Side-chain replacements in a minibinder against a Sedimentibacter TusA family protein

The starting design is a helical minibinder of 93 residues that rests its first helix, the following loop and its fourth helix against the target, a sulfurtransferase TusA family protein from Sedimentibacter. All structures and binding effects described here are computed estimates and would need to be confirmed by experiment.

Target sequence: MNTVDTCGMSCPQPVLMTKKSLIENPEGIDIIVDNNVAKGNVQRFLKNAGYNAAIIEKGDVTVIEARK

Starting design: SVEAALRRLISYALGPYDLDEDEIKEIRDLLAYVRREAKGSARQRRLADIFSKGLDLVLRARETGDAAATEAEHDKLRAEFLDEYEKFLEEQQ

Modelled complex:
């Protein structure tokens, strides 16, 4: 399973990094985000791209598990 | 700059669509600015055109209360904007 770490990145990089990784791994990926704006933007992108997103809170970061 | 205006527009495109009147005004000002300053760039004009279509759909759905008929088209426009924005960034390198 490929994981994309977007911590420290500002908009639009978390979404662009997610999009790029999904092209290479269309079956799904995990995305690490460190803020609520990135979390919402990535979730919105994943929904529009046809993925389900499971949210796992891990203290200072959130892991978004993107699966078809 | 046009780059800064486009960056602000992409943040709106990726964000929630419950825009208030101040946000709508800012988007319109940003789009007018980009169109004025595109300097013959087809890329920058396409970015403004795609975003404008998305804004029109959001505003129409808001006036009619019929979001379901426009959701698929809006999602398509968002994807087109994102693809076009990535090409813009590649040109800046």
């Amino acid at each position: 399973m490929n994981t994309v770490d977007t911590c420290g990145m500002s908009c639009p990089q978390p979404v662009l990094m997610t999009k790029k990784s999904l092209i290479e791994n269309p079956e799904g990926i995990d995305i690490i985000v460190d803020n609520n704006v990135a979390k919402g933007n990535v979730q919105r992108f994943l929904k529009n791209a046809g993925y389900n997103a499971a949210i796992i809170e891990k203290g200072d970061v959130t892991v978004i598990e993107a699966r078809k | 700059s046009v780059e800064a205006a486009l960056r602000r527009l992409i943040s709106y495109a990726l964000g929630p669509y419950d825009l208030d009147e101040d946000e709508i005004k800012e988007i319109r000002d940003l789009l007018a600015y980009v169109r004025r300053e595109a300097k013959g760039s087809a890329r920058q004009r396409r970015l403004a055109d795609i975003f404008s279509k998305g804004l029109d759909l959001v505003l129409r759905a808001r006036e009619t209360g019929d979001a379901a008929a426009t959701e698929a088209e809006h999602d398509k426009l968002r994807a087109e904007f994102l693809d076009e924005y990535e090409k813009f960034l590649e040109e800046q390198q």

On binder helix 1, I10 lies against target P12, while L14 sits among target P12, V15 and N41. The backbones of binder L14 and G15 hydrogen bond to target R44, and binder P16 leans on the same arginine. On binder helix 4, D75 meets target N48, and L82 covers target L16, K19 and F45. Binder D83 and E86 both form salt bridges with target K19.

Each variant is made from the incumbent, the best design so far, and compared with it. All replacements are in the binder.

1. L14Y/E86Q is predicted to impair binding severely. In the incumbent, L14 fills a largely nonpolar site, and E86 lies along target L16 and K19, pairing with the lysine's charge. The variant has no reliable placement on the target. Added bulk at one site or lost charge at the other could be responsible, and neither replacement is kept.

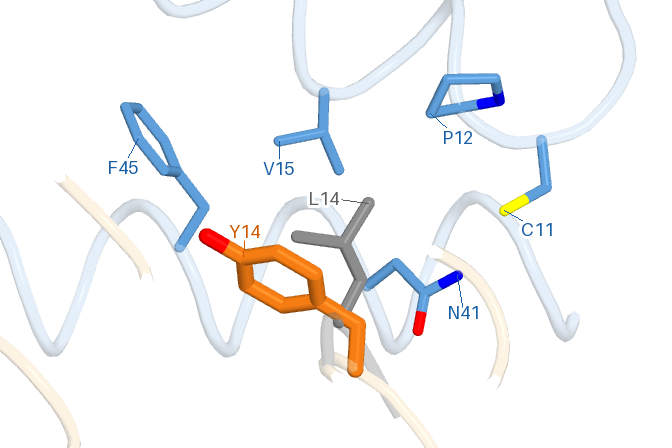
L14Y beside target C11, P12, V15, N41 and F45, with the old side chain in gray, the new one in orange and target residues in blue. Dashes in these pictures mark polar contacts in a single prediction; the description keeps to bonds found in a majority of the models.

2. With E86D alone, predicted binding is much weaker, and the binder no longer takes up a well-defined position. Aspartate keeps the negative charge but is one methylene shorter. This suggests that glutamate's reach matters, both for the salt bridge to target K19 and for lying against target L16.

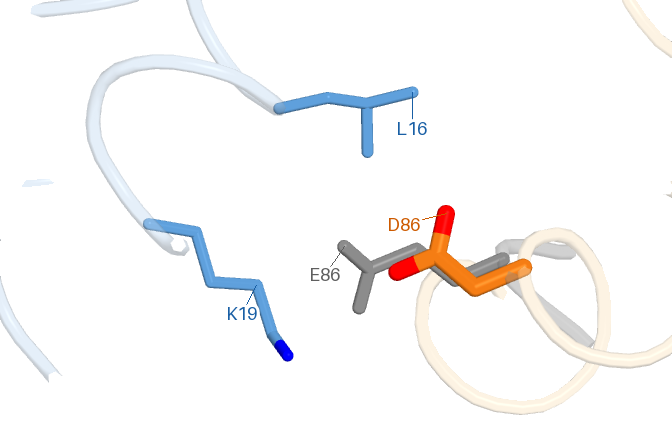
E86D, laid onto the incumbent's pose, with target L16 and K19.

3. L82I/L89P makes the modelled interaction far weaker. L82 is set against target L16, K19 and F45, whereas L89 only grazes target Q13 and L16. The new contacts cannot be assigned with confidence. Isoleucine branches nearer the backbone and may fit less well, and proline may distort helix 4, but their effects are not separated.

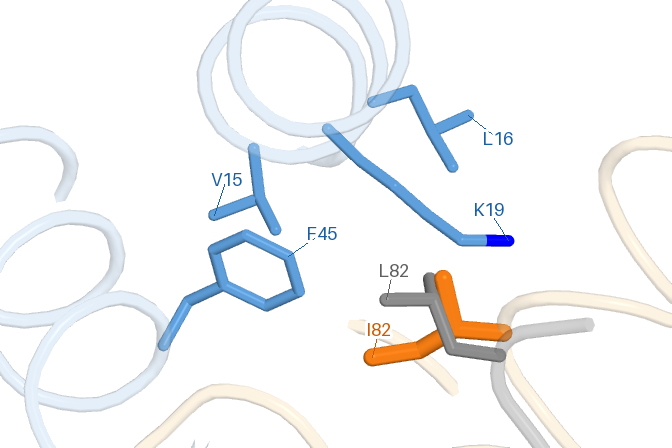
L82I with target V15, L16, K19 and F45.

4. For R78L/E86K, predicted affinity is much lower, and no dependable complex emerges. Binder R78 has only marginal contact with target R44 and N48. Lysine at position 86 would turn the attraction to target K19 into repulsion, a plausible cause, although loss of the arginine may contribute.

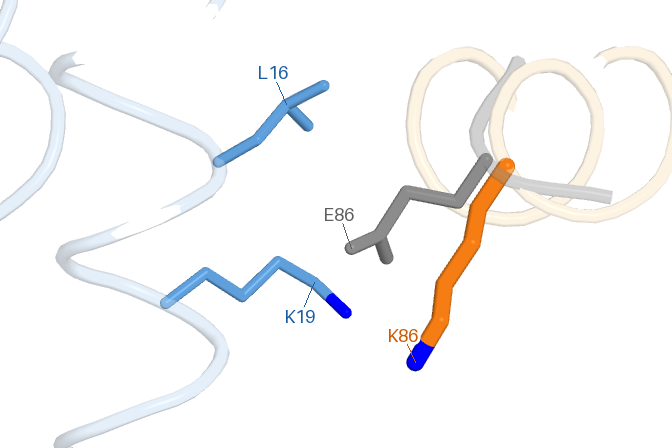
E86K, laid onto the incumbent's pose, with target L16 and K19.

5. L14E/E71M is predicted to impair binding greatly, leaving the binder's orientation uncertain. Glutamate at position 14 would bring a charge against nonpolar target P12 and V15, where shedding its water is probably costly. Methionine also removes an acid that lies just within reach of target K47.

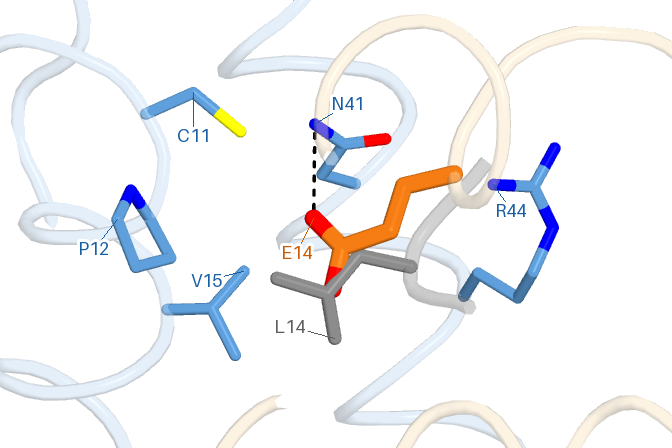
L14E with target C11, P12, V15, N41 and R44.

6. With P16V/E86N, the modelled interaction gets much weaker, and the variant cannot be placed reliably. Proline restricts the loop that holds target R44, and valine may loosen it. Asparagine has neither the length nor the charge that E86 offers to target K19. Either change could account for the result.

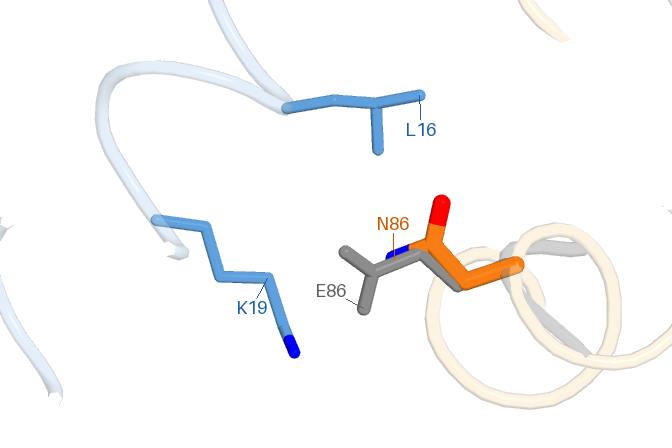
E86N, laid onto the incumbent's pose, with target L16 and K19.

7. L14F/R78K gives far lower predicted affinity and no trustworthy binding geometry. Phenylalanine is nonpolar, but its broad ring may not suit leucine's place beside target P12 and V15. Lysine keeps the charge near target R44 and N48 while offering fewer hydrogen bonds than arginine. Preserving chemical class is not enough here, and the starting design remains the incumbent.

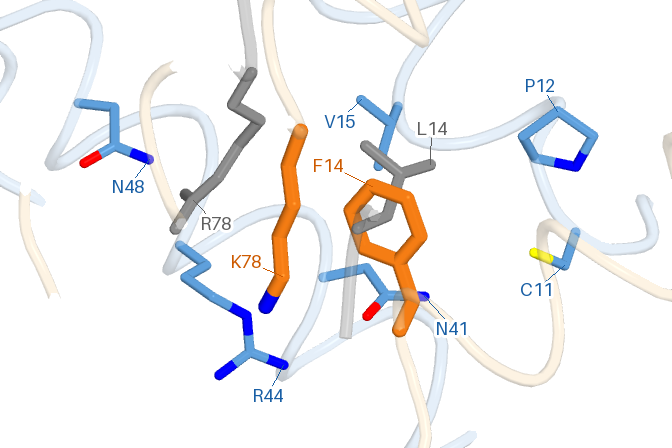
L14F/R78K with target C11, P12, V15, N41, R44 and N48.

8. T70V/H74Y is predicted to improve binding. Both positions lie on helix 4, and neither makes a consistent contact with the target before or after replacement. Farther along the helix, binder L82 gains contact with target V15. A small adjustment in how the helix sits is possible, but direct contacts do not explain the gain. Both replacements are carried forward.

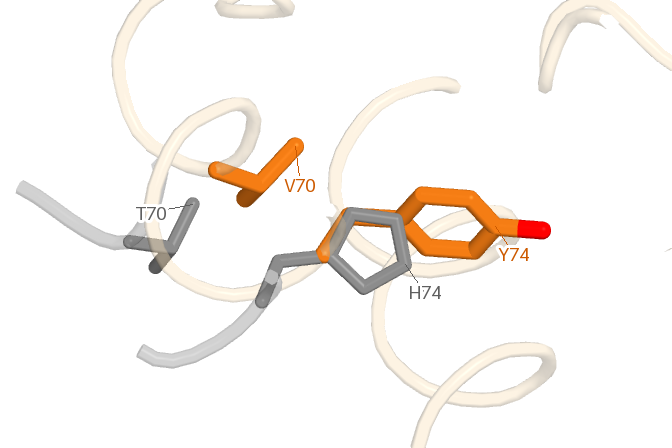
T70V/H74Y, with no target residue close enough to be drawn.

9. With L14I/P16N, predicted binding is much weaker than for the new incumbent, and the bound arrangement is unresolved. Isoleucine changes the shape presented to target P12, V15 and N41, while asparagine removes the proline ring from beside target R44. Both positions have so far been changed only in pairs, so neither can be singled out.

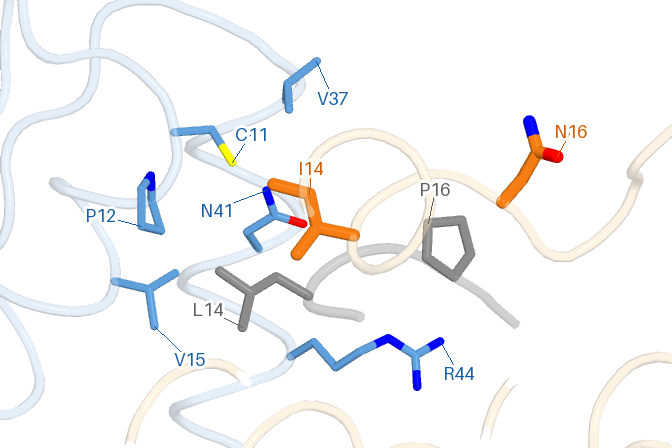
L14I/P16N with target C11, P12, V15, V37, N41 and R44.

10. G15D/D49S sharply lowers predicted affinity, and the variant finds no clear position on the target. In the incumbent, G15 skims target N41 and R44, while D49 on helix 3 makes no lasting target contact. The loop replacement is the likelier cause, since a side chain there could crowd the interface or disfavor a backbone turn open to glycine.

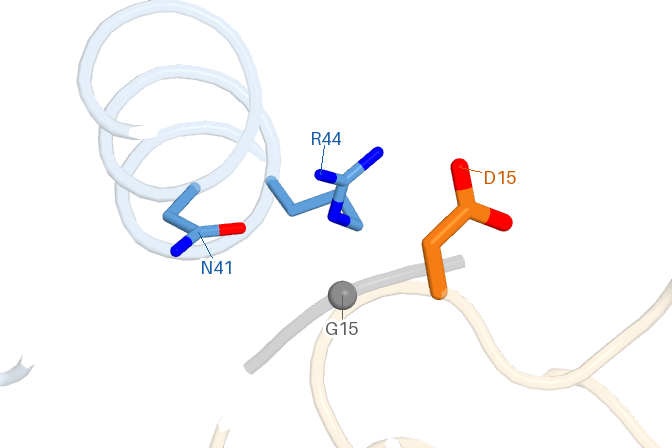
G15D, laid onto the incumbent's pose, with target N41 and R44.

11. L14Y on its own is predicted to impair binding severely. Leucine's fit against target P12, V15 and N41 and its backbone hydrogen bond to target R44 give way to an ill-defined complex. Tyrosine is therefore sufficient for a large loss. The paired variants containing glutamate, phenylalanine and isoleucine are consistent with a site that needs both leucine's shape and its nonpolar character.

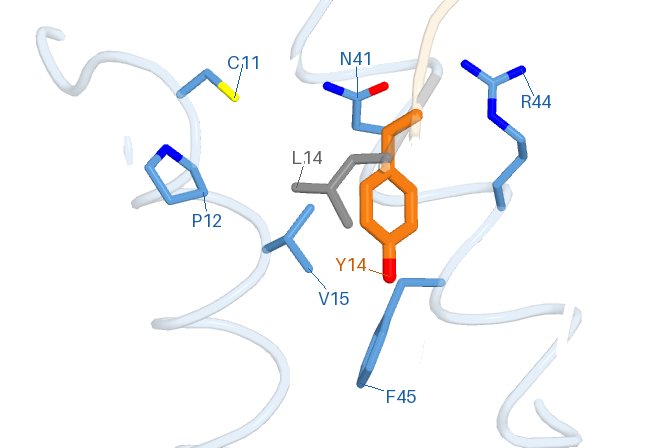
L14Y with target C11, P12, V15, N41, R44 and F45.

12. R7Q makes the modelled interaction far weaker, with no reliable placement. Binder R7, on helix 1, only brushes target C11, so its contacts do not explain a loss this large. Its charge or length may serve a less direct role.

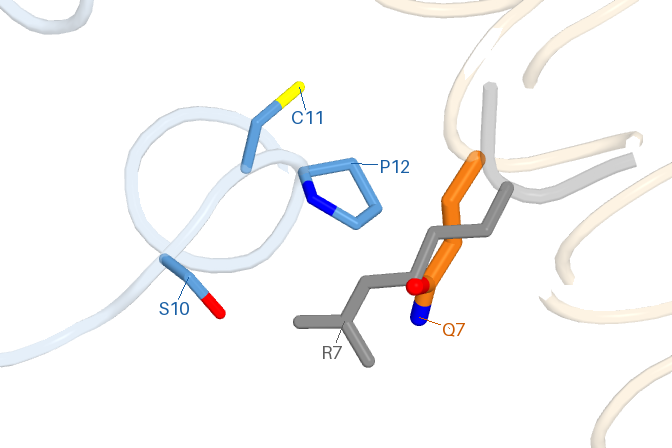
R7Q, laid onto the incumbent's pose, with target S10, C11 and P12.

13. With A79M, predicted binding is stronger. Alanine on helix 4 scarcely reaches target N48, whereas methionine extends across target F45, N48 and A49. Its flexible, nonpolar chain appears to fill space that alanine leaves open. Binder D75 and R78 also gain hydrogen bonds to target N48, although binder Y85 loses contact with target P12. A79M joins the incumbent.

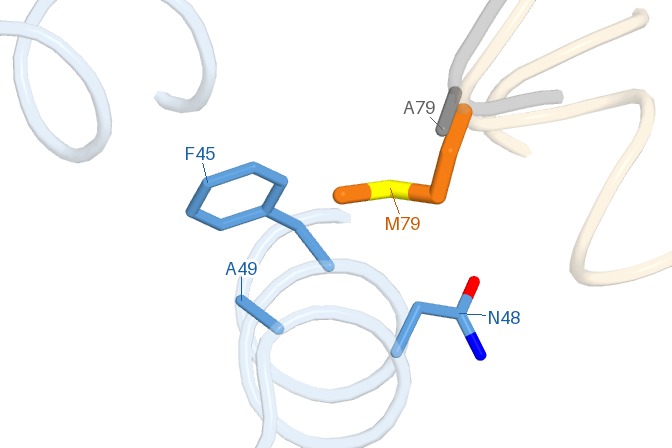
A79M with target F45, N48 and A49.

14. For D75N/L89F, predicted affinity is much lower. Asparagine retains the contact and hydrogen bond with target N48 but loses the salt bridge that D75 makes to target K47. Position 89 stays peripheral, grazing target Q13 instead of L16. Binder Y85 regains target P12, but binder R78 loses its hydrogen bond to target N48, and binder M79 withdraws from target N48 and A49. The acid may help to anchor this stretch of helix, though the pair does not isolate it.

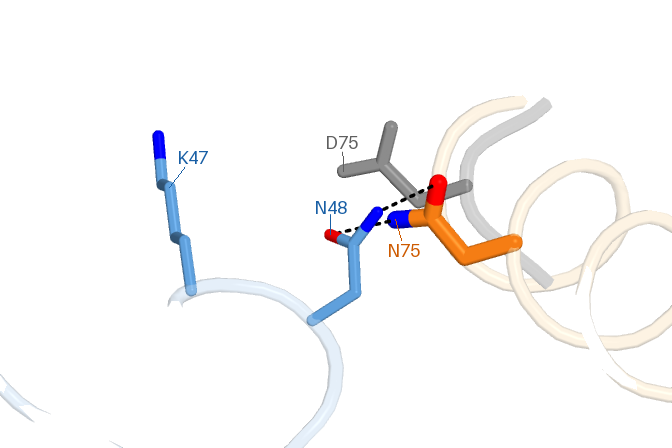
D75N with target K47 and N48.

15. I10A/L82I is predicted to impair binding. Alanine still meets target P12, and isoleucine at position 82 keeps target K19 but loses leucine's contact with target F45. Binder R7 gains a hydrogen bond to target S10 and a contact with target P12, which do not make up the difference. Reduced nonpolar coverage at either replaced position is a reasonable explanation.

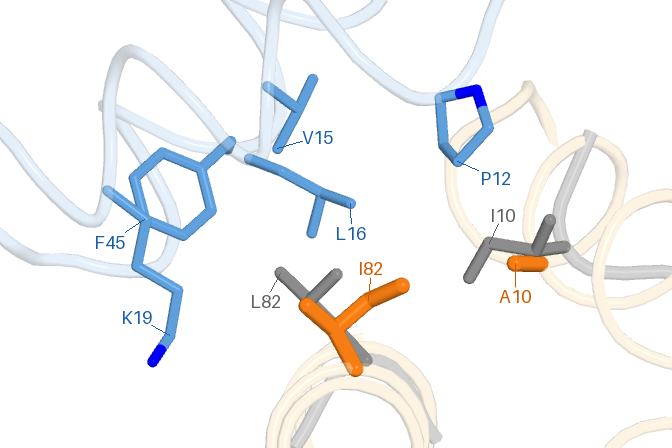
I10A/L82I with target P12, V15, L16, K19 and F45.

16. D20S leaves predicted binding about the same. Neither aspartate nor serine at this loop position engages the target consistently, so the charge seems to matter little to the interface. The incumbent keeps D20.

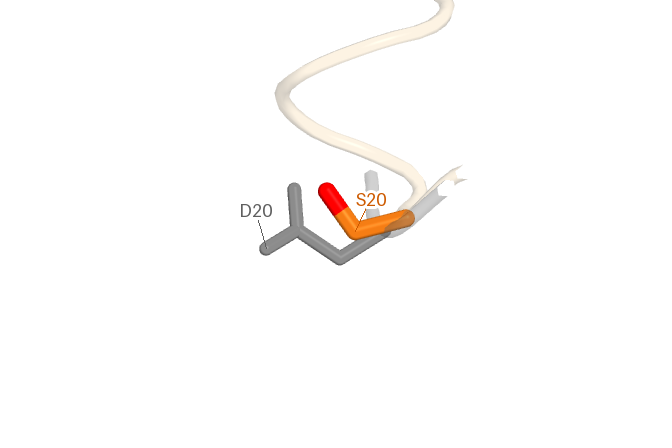
D20S, with no target residue close enough to be drawn.

17. With I27V, predicted affinity is essentially unchanged. The position is on helix 2 and has no stable target contact with either residue. The binder appears to tolerate the slightly smaller side chain, but the replacement is not retained.

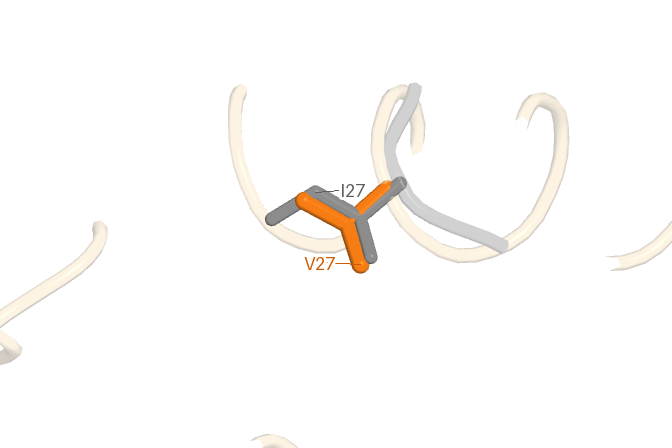
I27V, with no target residue near enough to be shown.

18. A38S has little effect on the modelled interaction. Serine adds a hydroxyl group to helix 2 and, like alanine, has no regular partner on the target. The incumbent stays as it is.

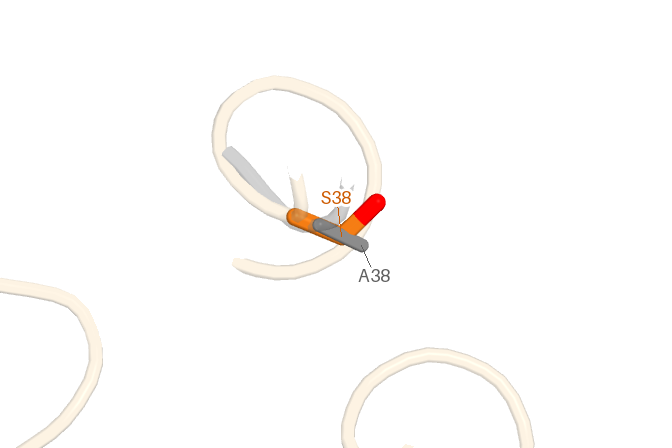
A38S, with no target residue close enough to be drawn.

19. L57A/R62K gives higher predicted affinity. Both positions are on helix 3 and lack persistent target contacts before and after. Elsewhere, binder G15 gains a backbone hydrogen bond to target R44, and binder M79 loses contact with target A49. Repacking within the binder could shift the loop, but the contacts do not establish a cause or show which replacement matters. Both are carried forward.

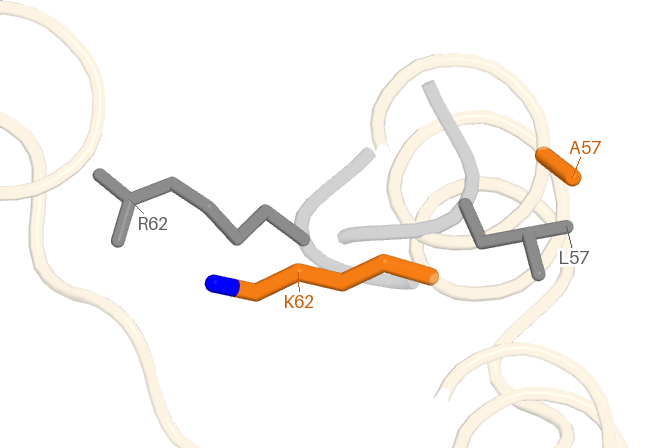
L57A/R62K, with no target residue near enough to be shown.

The best design overall is variant 19, which carries L57A/R62K/T70V/H74Y/A79M. Its predicted binding is much stronger than that of the starting design, and its interface is modelled with confidence.

Final design: SVEAALRRLISYALGPYDLDEDEIKEIRDLLAYVRREAKGSARQRRLADIFSKGLDAVLRAKETGDAAAVEAEYDKLRMEFLDEYEKFLEEQQ

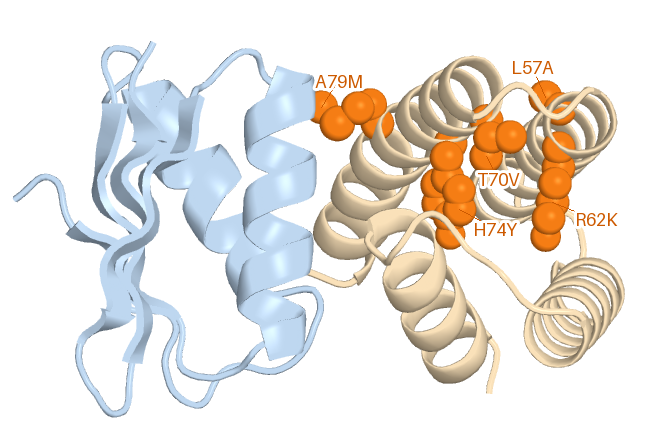
The whole final complex, with the target in pale blue, the binder in pale orange and the side chains that differ from the starting design as orange spheres.

Against this target, the predictions favor a binder that holds two neighboring patches. Around target P12, V15, N41 and R44, they favor leucine at binder position 14, followed by G15 and P16, so that the backbone can hydrogen bond to the target arginine. Binder I10 and Y85 add coverage of target P12, and binder R7 is worth keeping despite its sparse contacts.

Along helix 4, the predictions favor a nonpolar center flanked by charged and polar groups. Binder M79 and L82 cover target F45, with methionine preferred to alanine at position 79. On one side, binder D83 and E86 pair with target K19, and position 86 appears to need glutamate's full length. On the other, binder E71 pairs with target K47, while binder D75 and R78 hydrogen bond to target N48.

The clearest replacements to avoid are L14Y, E86D and R7Q, each predicted to weaken binding greatly on its own. Paired variants also caution against other residues at binder positions 14 and 86, changes to G15 or P16, isoleucine at 82, loss of the acid at 75 and proline within helix 4. Positions outside the interface are generally more tolerant, and some combinations there raise predicted affinity by means that the contacts leave unexplained.